User: How does a small helical binder grip a surface where exposed hydrophobic side chains sit among charges and loop backbone that needs hydrogen-bond partners? My target is a thioredoxin-like fold domain-containing protein from Leucothrix.

Target: MKLKWLVLPLIAVFVSFSHLSASTVDDTDTPRTEHVVIEENNLQKLSEEMKRNKLGLVIMFHAEYCDFCDRLEHELLQPMVRSGEYDDKVLIRKIQVDGAYDLVNFNGQQVSSDQLTTMYDASMTPTLVFLDAEGAEQAERILGYTTPDFFAAYVERAINKLHKAVSAQ

Starting minibinder: GREYFEYAVQQFFGDGEPPDRRKLAKRKLSPRQLAQFRRFVEQVARDPEASPEDLEELRALLRELEAQ

Modelled complex:
Amino acid sequence: MKLKWLVLPLIAVFVSFSHLSASTVDDTDTPRTEHVVIEENNLQKLSEEMKRNKLGLVIMFHAEYCDFCDRLEHELLQPMVRSGEYDDKVLIRKIQVDGAYDLVNFNGQQVSSDQLTTMYDASMTPTLVFLDAEGAEQAERILGYTTPDFFAAYVERAINKLHKAVSAQ
Amino acid sequence: GREYFEYAVQQFFGDGEPPDRRKLAKRKLSPRQLAQFRRFVEQVARDPEASPEDLEELRALLRELEAQ
């Protein structure tokens, strides 16, 4: 396996972002929720959408007072959501590890956000987890956030692996 | 320079903990925490932009914690 091929898709992704950033058509009066990384509370409903559209799910497990989480969201995930470049492959969501809110898991059970965090062993924040519609990990998780260029390439590789796995199901 | 090491100290030993490898090597992580720390160090080792000093400091701490 030659590492050179993995770098080329990253360059193409940056060119695509340049094309999207040149557009100013997003001046509608209606707020668009796809411009933000949504805090997820219903994985069963999300799973139904993922099955219909053959999509994977990227979850950022995050904490309220987490500078690296804020950076990962604003520097990488939010641009991905805003551009829509990966919309044919994944949904992108976040779940707060130290939150006390209720959510519905992949099996339709009501759990707390911290119970879900424990289930995935995702207490290190940020952690990106790459799931299929059944909630199974299909690409290696990514821990932390420090070097944006490497991280963008690493996340894209994980998204592509996840998409391949979901498409084969 | 020491961005990965400082991040790991925050995550595994606590917010505001001084990044002093010799003191941290005397601390005890649970087997689960140690496995997570090892996984993080392995991920940093795959980052071509990680500084050699950052990676070596992480590896040295991991070795000392695993020797307990």

Model: It has to cover the greasy groups while satisfying the polar ones. The binder's first helix lies against target F68, M124 and T125, and its third runs from target D121 past L143 to F150. Every structure and binding outcome here comes from computation, with nothing measured. Each trial edits the incumbent, the best design so far.

User: Imagine a version differing only by Y7T, F40D and R46E. Binder Y7 touches target F68 and M124 and hydrogen-bonds to the T125 backbone, F40 covers target M124 and L143, and R46 pairs with target E140. How would affinity compare?

Model: Predicted affinity is far lower, and no reliable pose emerges. Shrinking a ring, putting charge against hydrophobic residues and facing an acid with another acid could each contribute.

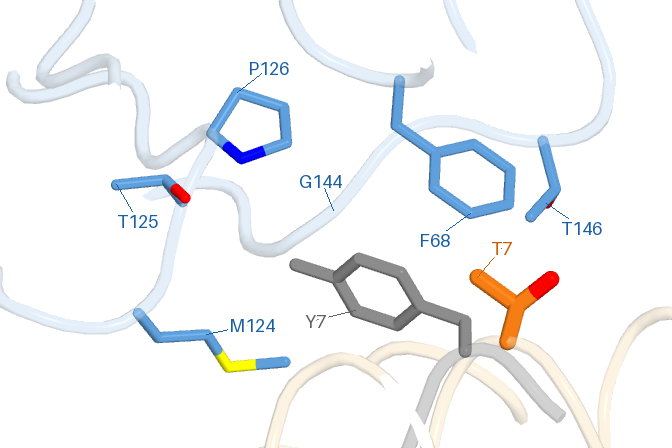
Y7T overlaid on the earlier pose near target F68, M124 and T125, with the old side chain gray, the new orange and target residues blue. Each close-up shows one of several predicted models, with close polar atoms joined by dashes; a bond that most other predictions lack is treated as absent in the text.

User: Describe how a Y7F, D47S, P48L variant binds. Binder Y7 bonds to the target T125 backbone, while D47 and P48 rest on target F150.

Model: It is predicted to bind more weakly than the incumbent, and its placement is uncertain. Phenylalanine lacks tyrosine's hydroxyl, which may cost the backbone bond, though the other edits could also matter.

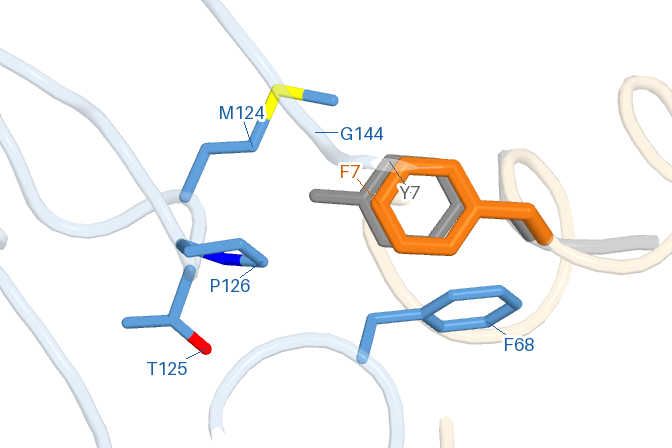
Y7F overlaid on the earlier pose near target F68, M124 and T125.

User: Give a verdict on F12K, R39M and E49Q: tighter, looser or the same? Binder F12 touches target M124, R39 sits near the like-charged target R141, and E49 grazes target T147 and F150.

Model: Far looser, by prediction, with no dependable pose. Any relief of repulsion may be outweighed by placing lysine against target M124.

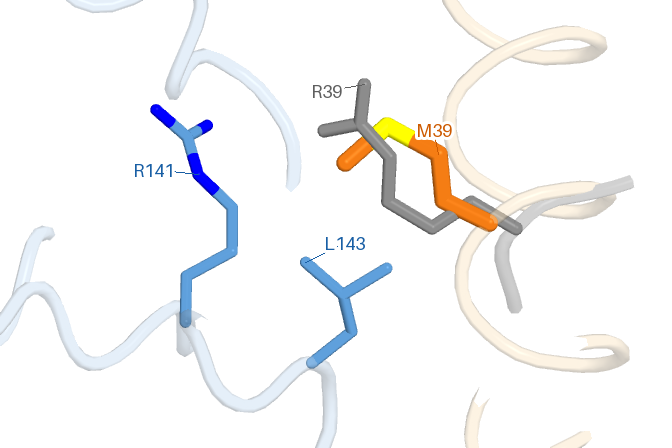
R39M beside target R141 and L143.

User: Should I expect Q43Y, P48L and E49D to boost binding? Binder Q43 lies against target I142, L143 and Y154 and bonds to the L143 backbone. The loop residues P48 and E49 sit by target F150.

Model: No, expect a steep decline. The pose is unresolved, but tyrosine may be too bulky to reproduce glutamine's backbone bond.

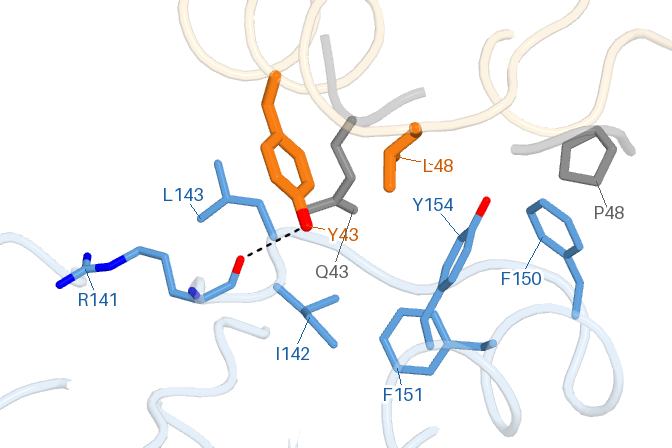
Q43Y and P48L near target L143, F150 and Y154.

User: Binder Y4 bonds to target T146, F40 covers target M124 and L143, and R46 engages target E140 and Y154. If I introduce Y4W, F40I and R46W, does binding go down?

Model: Yes, predicted binding drops. Without a trustworthy structure, lost polar contacts or a poor fit for branched isoleucine are only possibilities.

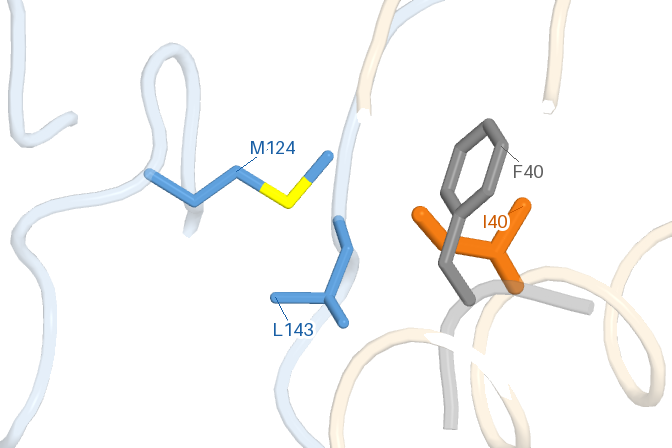
F40I beside target M124 and L143.

User: Picture E3S, Q11Y and P48K. Binder E3 meets target F68 and R71, Q11 touches target M124 and bonds to the T125 backbone, and P48 meets target F150. How would affinity compare?

Model: Computed affinity is lower, with no settled pose. Losing the salt bridge to target R71, or setting lysine against an aromatic ring, might contribute.

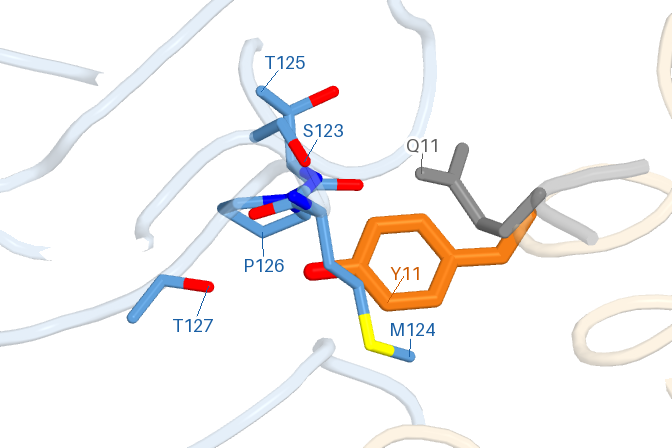
Q11Y overlaid on the earlier pose near target M124 and T125.

User: How does a Q11E, F40L, E49F variant bind? Binder Q11 bonds to target T125, F40 covers target M124 and L143, and E49 only brushes target T147 and F150.

Model: It is predicted to bind much more tightly and becomes the incumbent, carrying all three edits forward. Binder F49 now rests on target F150, L40 still covers target M124 and L143, and E11 keeps target M124 but loses the backbone bond. Elsewhere, binder D47 gains a hydrogen bond to target Y154, while E3 loses its salt bridge. The aromatic pairing plausibly helps, but no edit is tested alone.

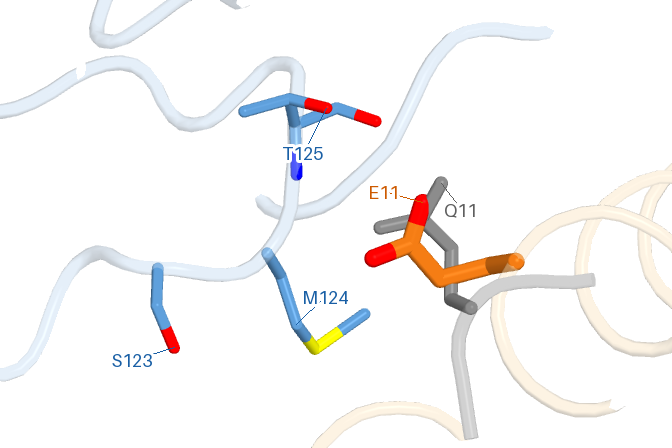
Q11E beside target S123, M124 and T125.

User: Tighter, looser or the same with Y7N, R32K and L40F? Binder Y7 contacts target F68, M124, G144 and the T125 backbone, R32 pairs with target D121, and L40 covers target M124 and L143.

Model: Much looser in the prediction. Binder N7 retains only target F68, K32 loses the salt bridge, and F40 keeps leucine's partners. The losses at positions 7 and 32 seem the likeliest causes.

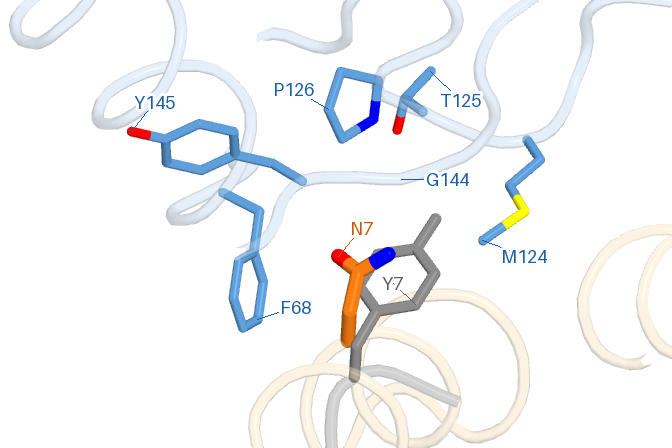
Y7N near target F68, M124, T125 and G144.

User: Should E3P, Q43Y and F49R boost binding? Binder E3 now touches target T146, Q43 bonds to the target L143 backbone, and F49 lies on target F150.

Model: No, expect a large decline, with no clear pose. Proline may disturb the first helix, while the other edits could sacrifice the backbone bond and the aromatic pairing.

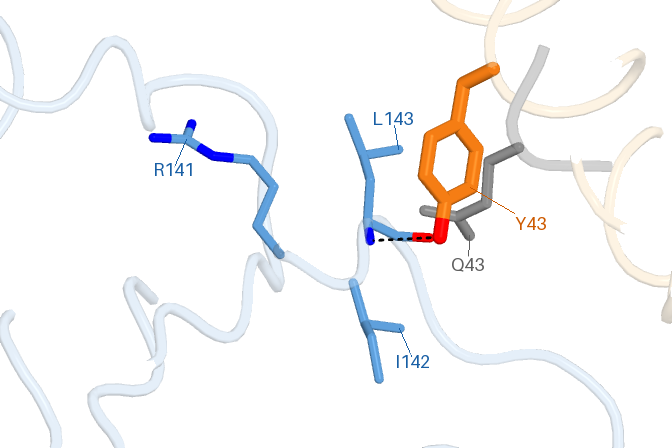
Q43Y beside target R141, I142 and L143.

User: So if I introduce Q36S, Q43R and F49R, does binding go down? Binder Q36 bonds to target S123 and touches M124, Q43 holds target I142 and L143, and F49 meets target F150.

Model: Yes, it drops sharply in the model, and the binder sits differently. Its S36 meets target Y65, R43 reaches target V97 and S123, and R49 pairs with target D121. These contacts apparently cannot replace the original ones.

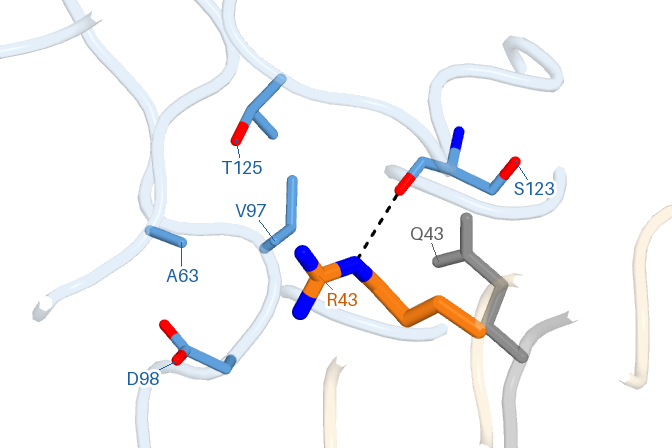
Q43R near target V97 and S123, with the old binder overlaid on the new pose.

User: Imagine only Q43M, D47N and P48V change. Binder Q43 bonds to the target L143 backbone, D47 bonds to target Y154, and P48 skims that same ring. How would affinity compare?

Model: Predicted affinity is far lower. No pose is convincing, but methionine cannot replace the hydrogen bonding of glutamine's amide, which may be part of the cost.

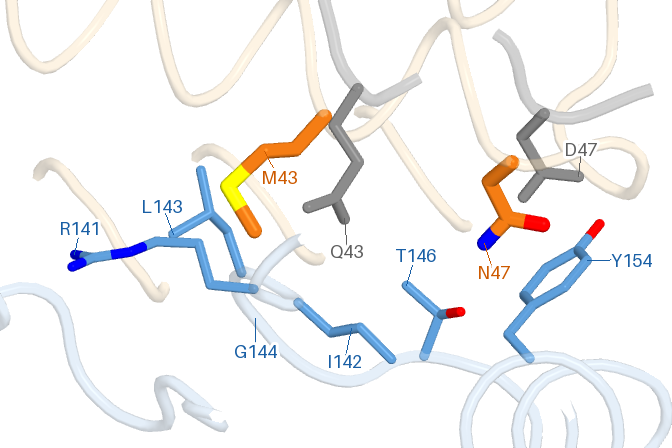
Q43M and D47N overlaid on the earlier pose near target L143 and Y154.

User: Describe binding with Y7Q, Q36I and Q43Y. The old binder residues hydrogen-bond to target T125, S123 and L143, respectively.

Model: It is expected to bind far more weakly, and its position is undetermined. Disturbing polar contacts on both helices while removing the ring at position 7 probably leaves too little to hold it in place.

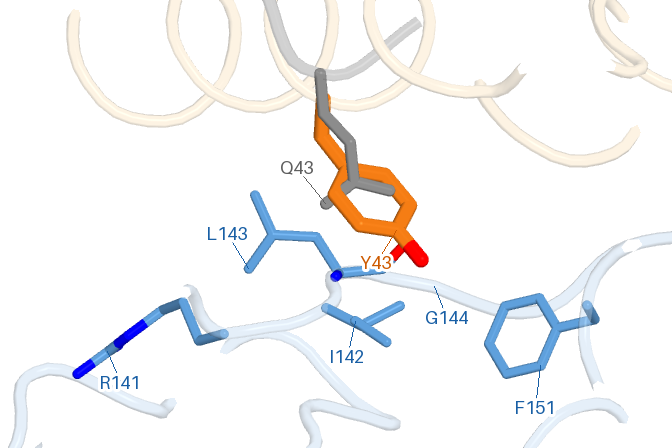
Q43Y overlaid on the earlier pose near target I142, L143 and F151.

User: What is the verdict on F12I, R39L and R46K? Binder F12 touches target M124, R39 now pairs with target D121 near R141, and R46 pairs with target E140.

Model: Far looser, as modelled. Binder I12 and K46 keep their partners, but L39 loses the salt bridge and hardly reaches target L143. Binder Y7 also shifts its backbone bond from target T125 to P126. Arginine's attraction to target D121 may outweigh its repulsion from R141.

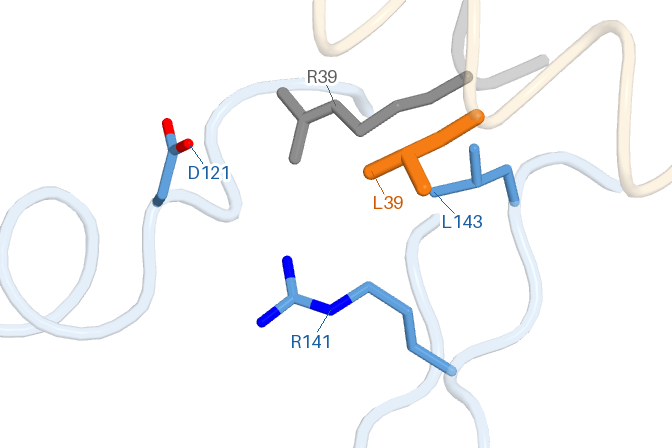
R39L near target D121, R141 and L143.

User: Should I expect a boost from E3I, Q43Y and P48R? Binder E3 touches target T146, Q43 holds target I142 and L143, and P48 grazes target Y154.

Model: No, a large decline is predicted, without a credible pose. Q43Y recurs in losing variants with different companions, which casts suspicion on it without isolating it.

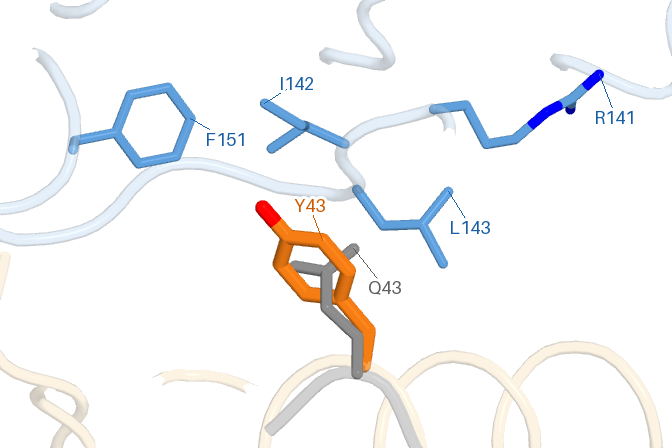
Q43Y overlaid on the earlier pose near target R141, I142 and L143.

User: If I introduce E3Y, E11L and R46Y, does binding go down? Binder E3 touches target T146, E11 lies on target M124, and R46 pairs with target E140.

Model: Yes, computed binding falls steeply. Losing the salt bridge could matter, but there are no reliable contacts to explain the result.

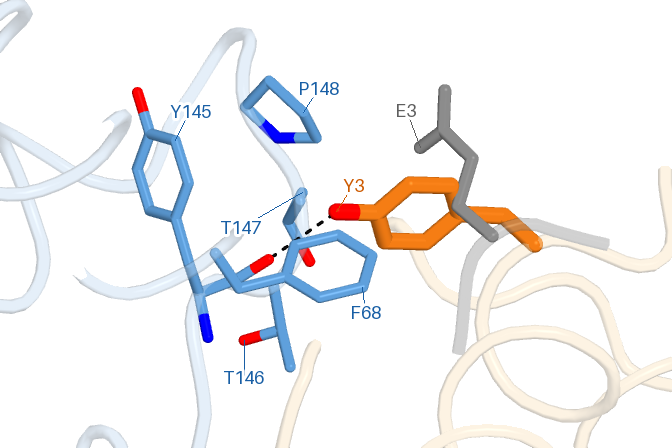
E3Y near target F68, Y145 and T146.

User: Imagine Y7W, E11L and P48F together. Binder Y7 contacts target F68, M124, G144 and the T125 backbone, E11 touches target M124, and P48 scarcely reaches target Y154. How would affinity compare?

Model: Predicted affinity is higher, and all three edits enter the incumbent. Binder W7 covers target F68 and G144 through T146, bonding to the Y145 backbone. Binder L11 meets target F68, M124 and G144, while F48 nestles among target T146, F150, F151 and Y154. Broader hydrophobic burial probably helps. E11L also appears in the previous trial, so it does not guarantee a gain.

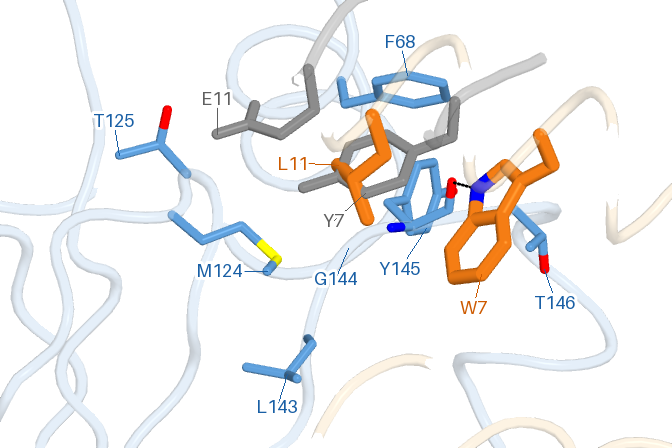
Y7W and E11L near target F68, M124, G144 and Y145.

User: Describe binding with W7Y, F48P and F49R. Binder W7 bonds to the target Y145 backbone, F48 sits among target F150, F151 and Y154, and F49 now has no consistent partner.

Model: It is predicted to bind far more weakly, with no well-defined pose, so the incumbent stays. Undoing the aromatic contacts at positions 7 and 48 is a likely cause, though arginine at 49 may contribute.

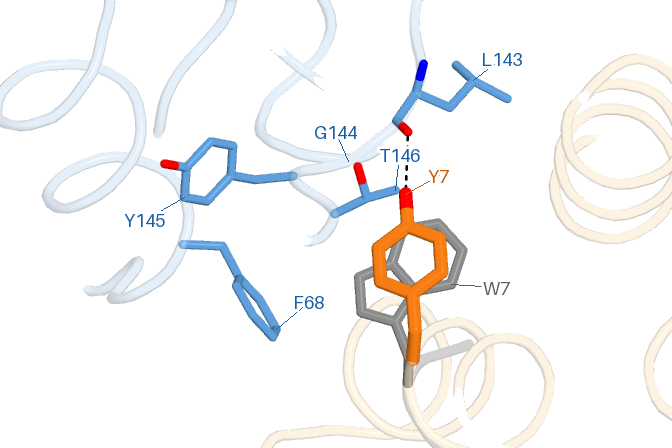
W7Y near target F68, G144, Y145 and T146.

User: Which design is best overall?

Model: The one carrying Y7W, Q11L, F40L, P48F and E49F, which is predicted to bind far better than the start and has a confidently modelled interface.

Final design: GREYFEWAVQLFFGDGEPPDRRKLAKRKLSPRQLAQFRRLVEQVARDFFASPEDLEELRALLRELEAQ

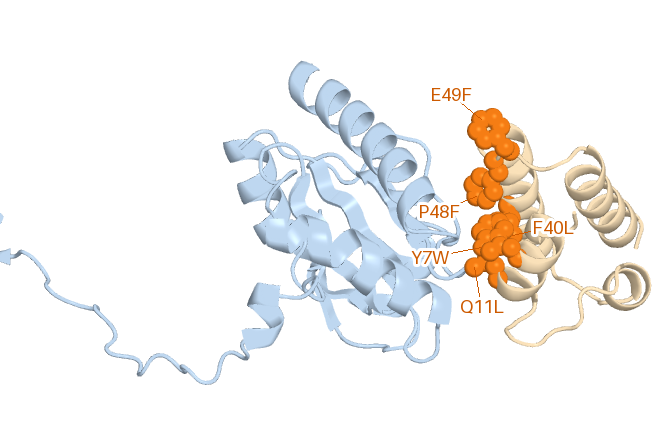
The final complex, with the target pale blue, the binder pale orange and side chains that differ from the start as orange spheres.

User: What does this target want from a binder?

Model: The predictions favor hydrophobic cover held in register by hydrogen bonds, though the grouped edits make each preference an inference. On the first helix, that means tryptophan at 7, leucine at 11 and phenylalanine at 12 over the target patch of F68, M124 and G144. Leucine at 40 suits target L143, and phenylalanine at 48 suits the target's F150, F151 and Y154 cluster.

Among polar residues, they favor glutamine at 43 for the target L143 backbone, aspartate at 47 for target Y154, binder R32, Q36 and R39 around target D121, and arginine at 46 beside target E140. They disfavor combinations that put small polar residues at 7, add charge at 12 or 40, place arginine at 49, give up salt bridges to target D121, or replace binder Q43.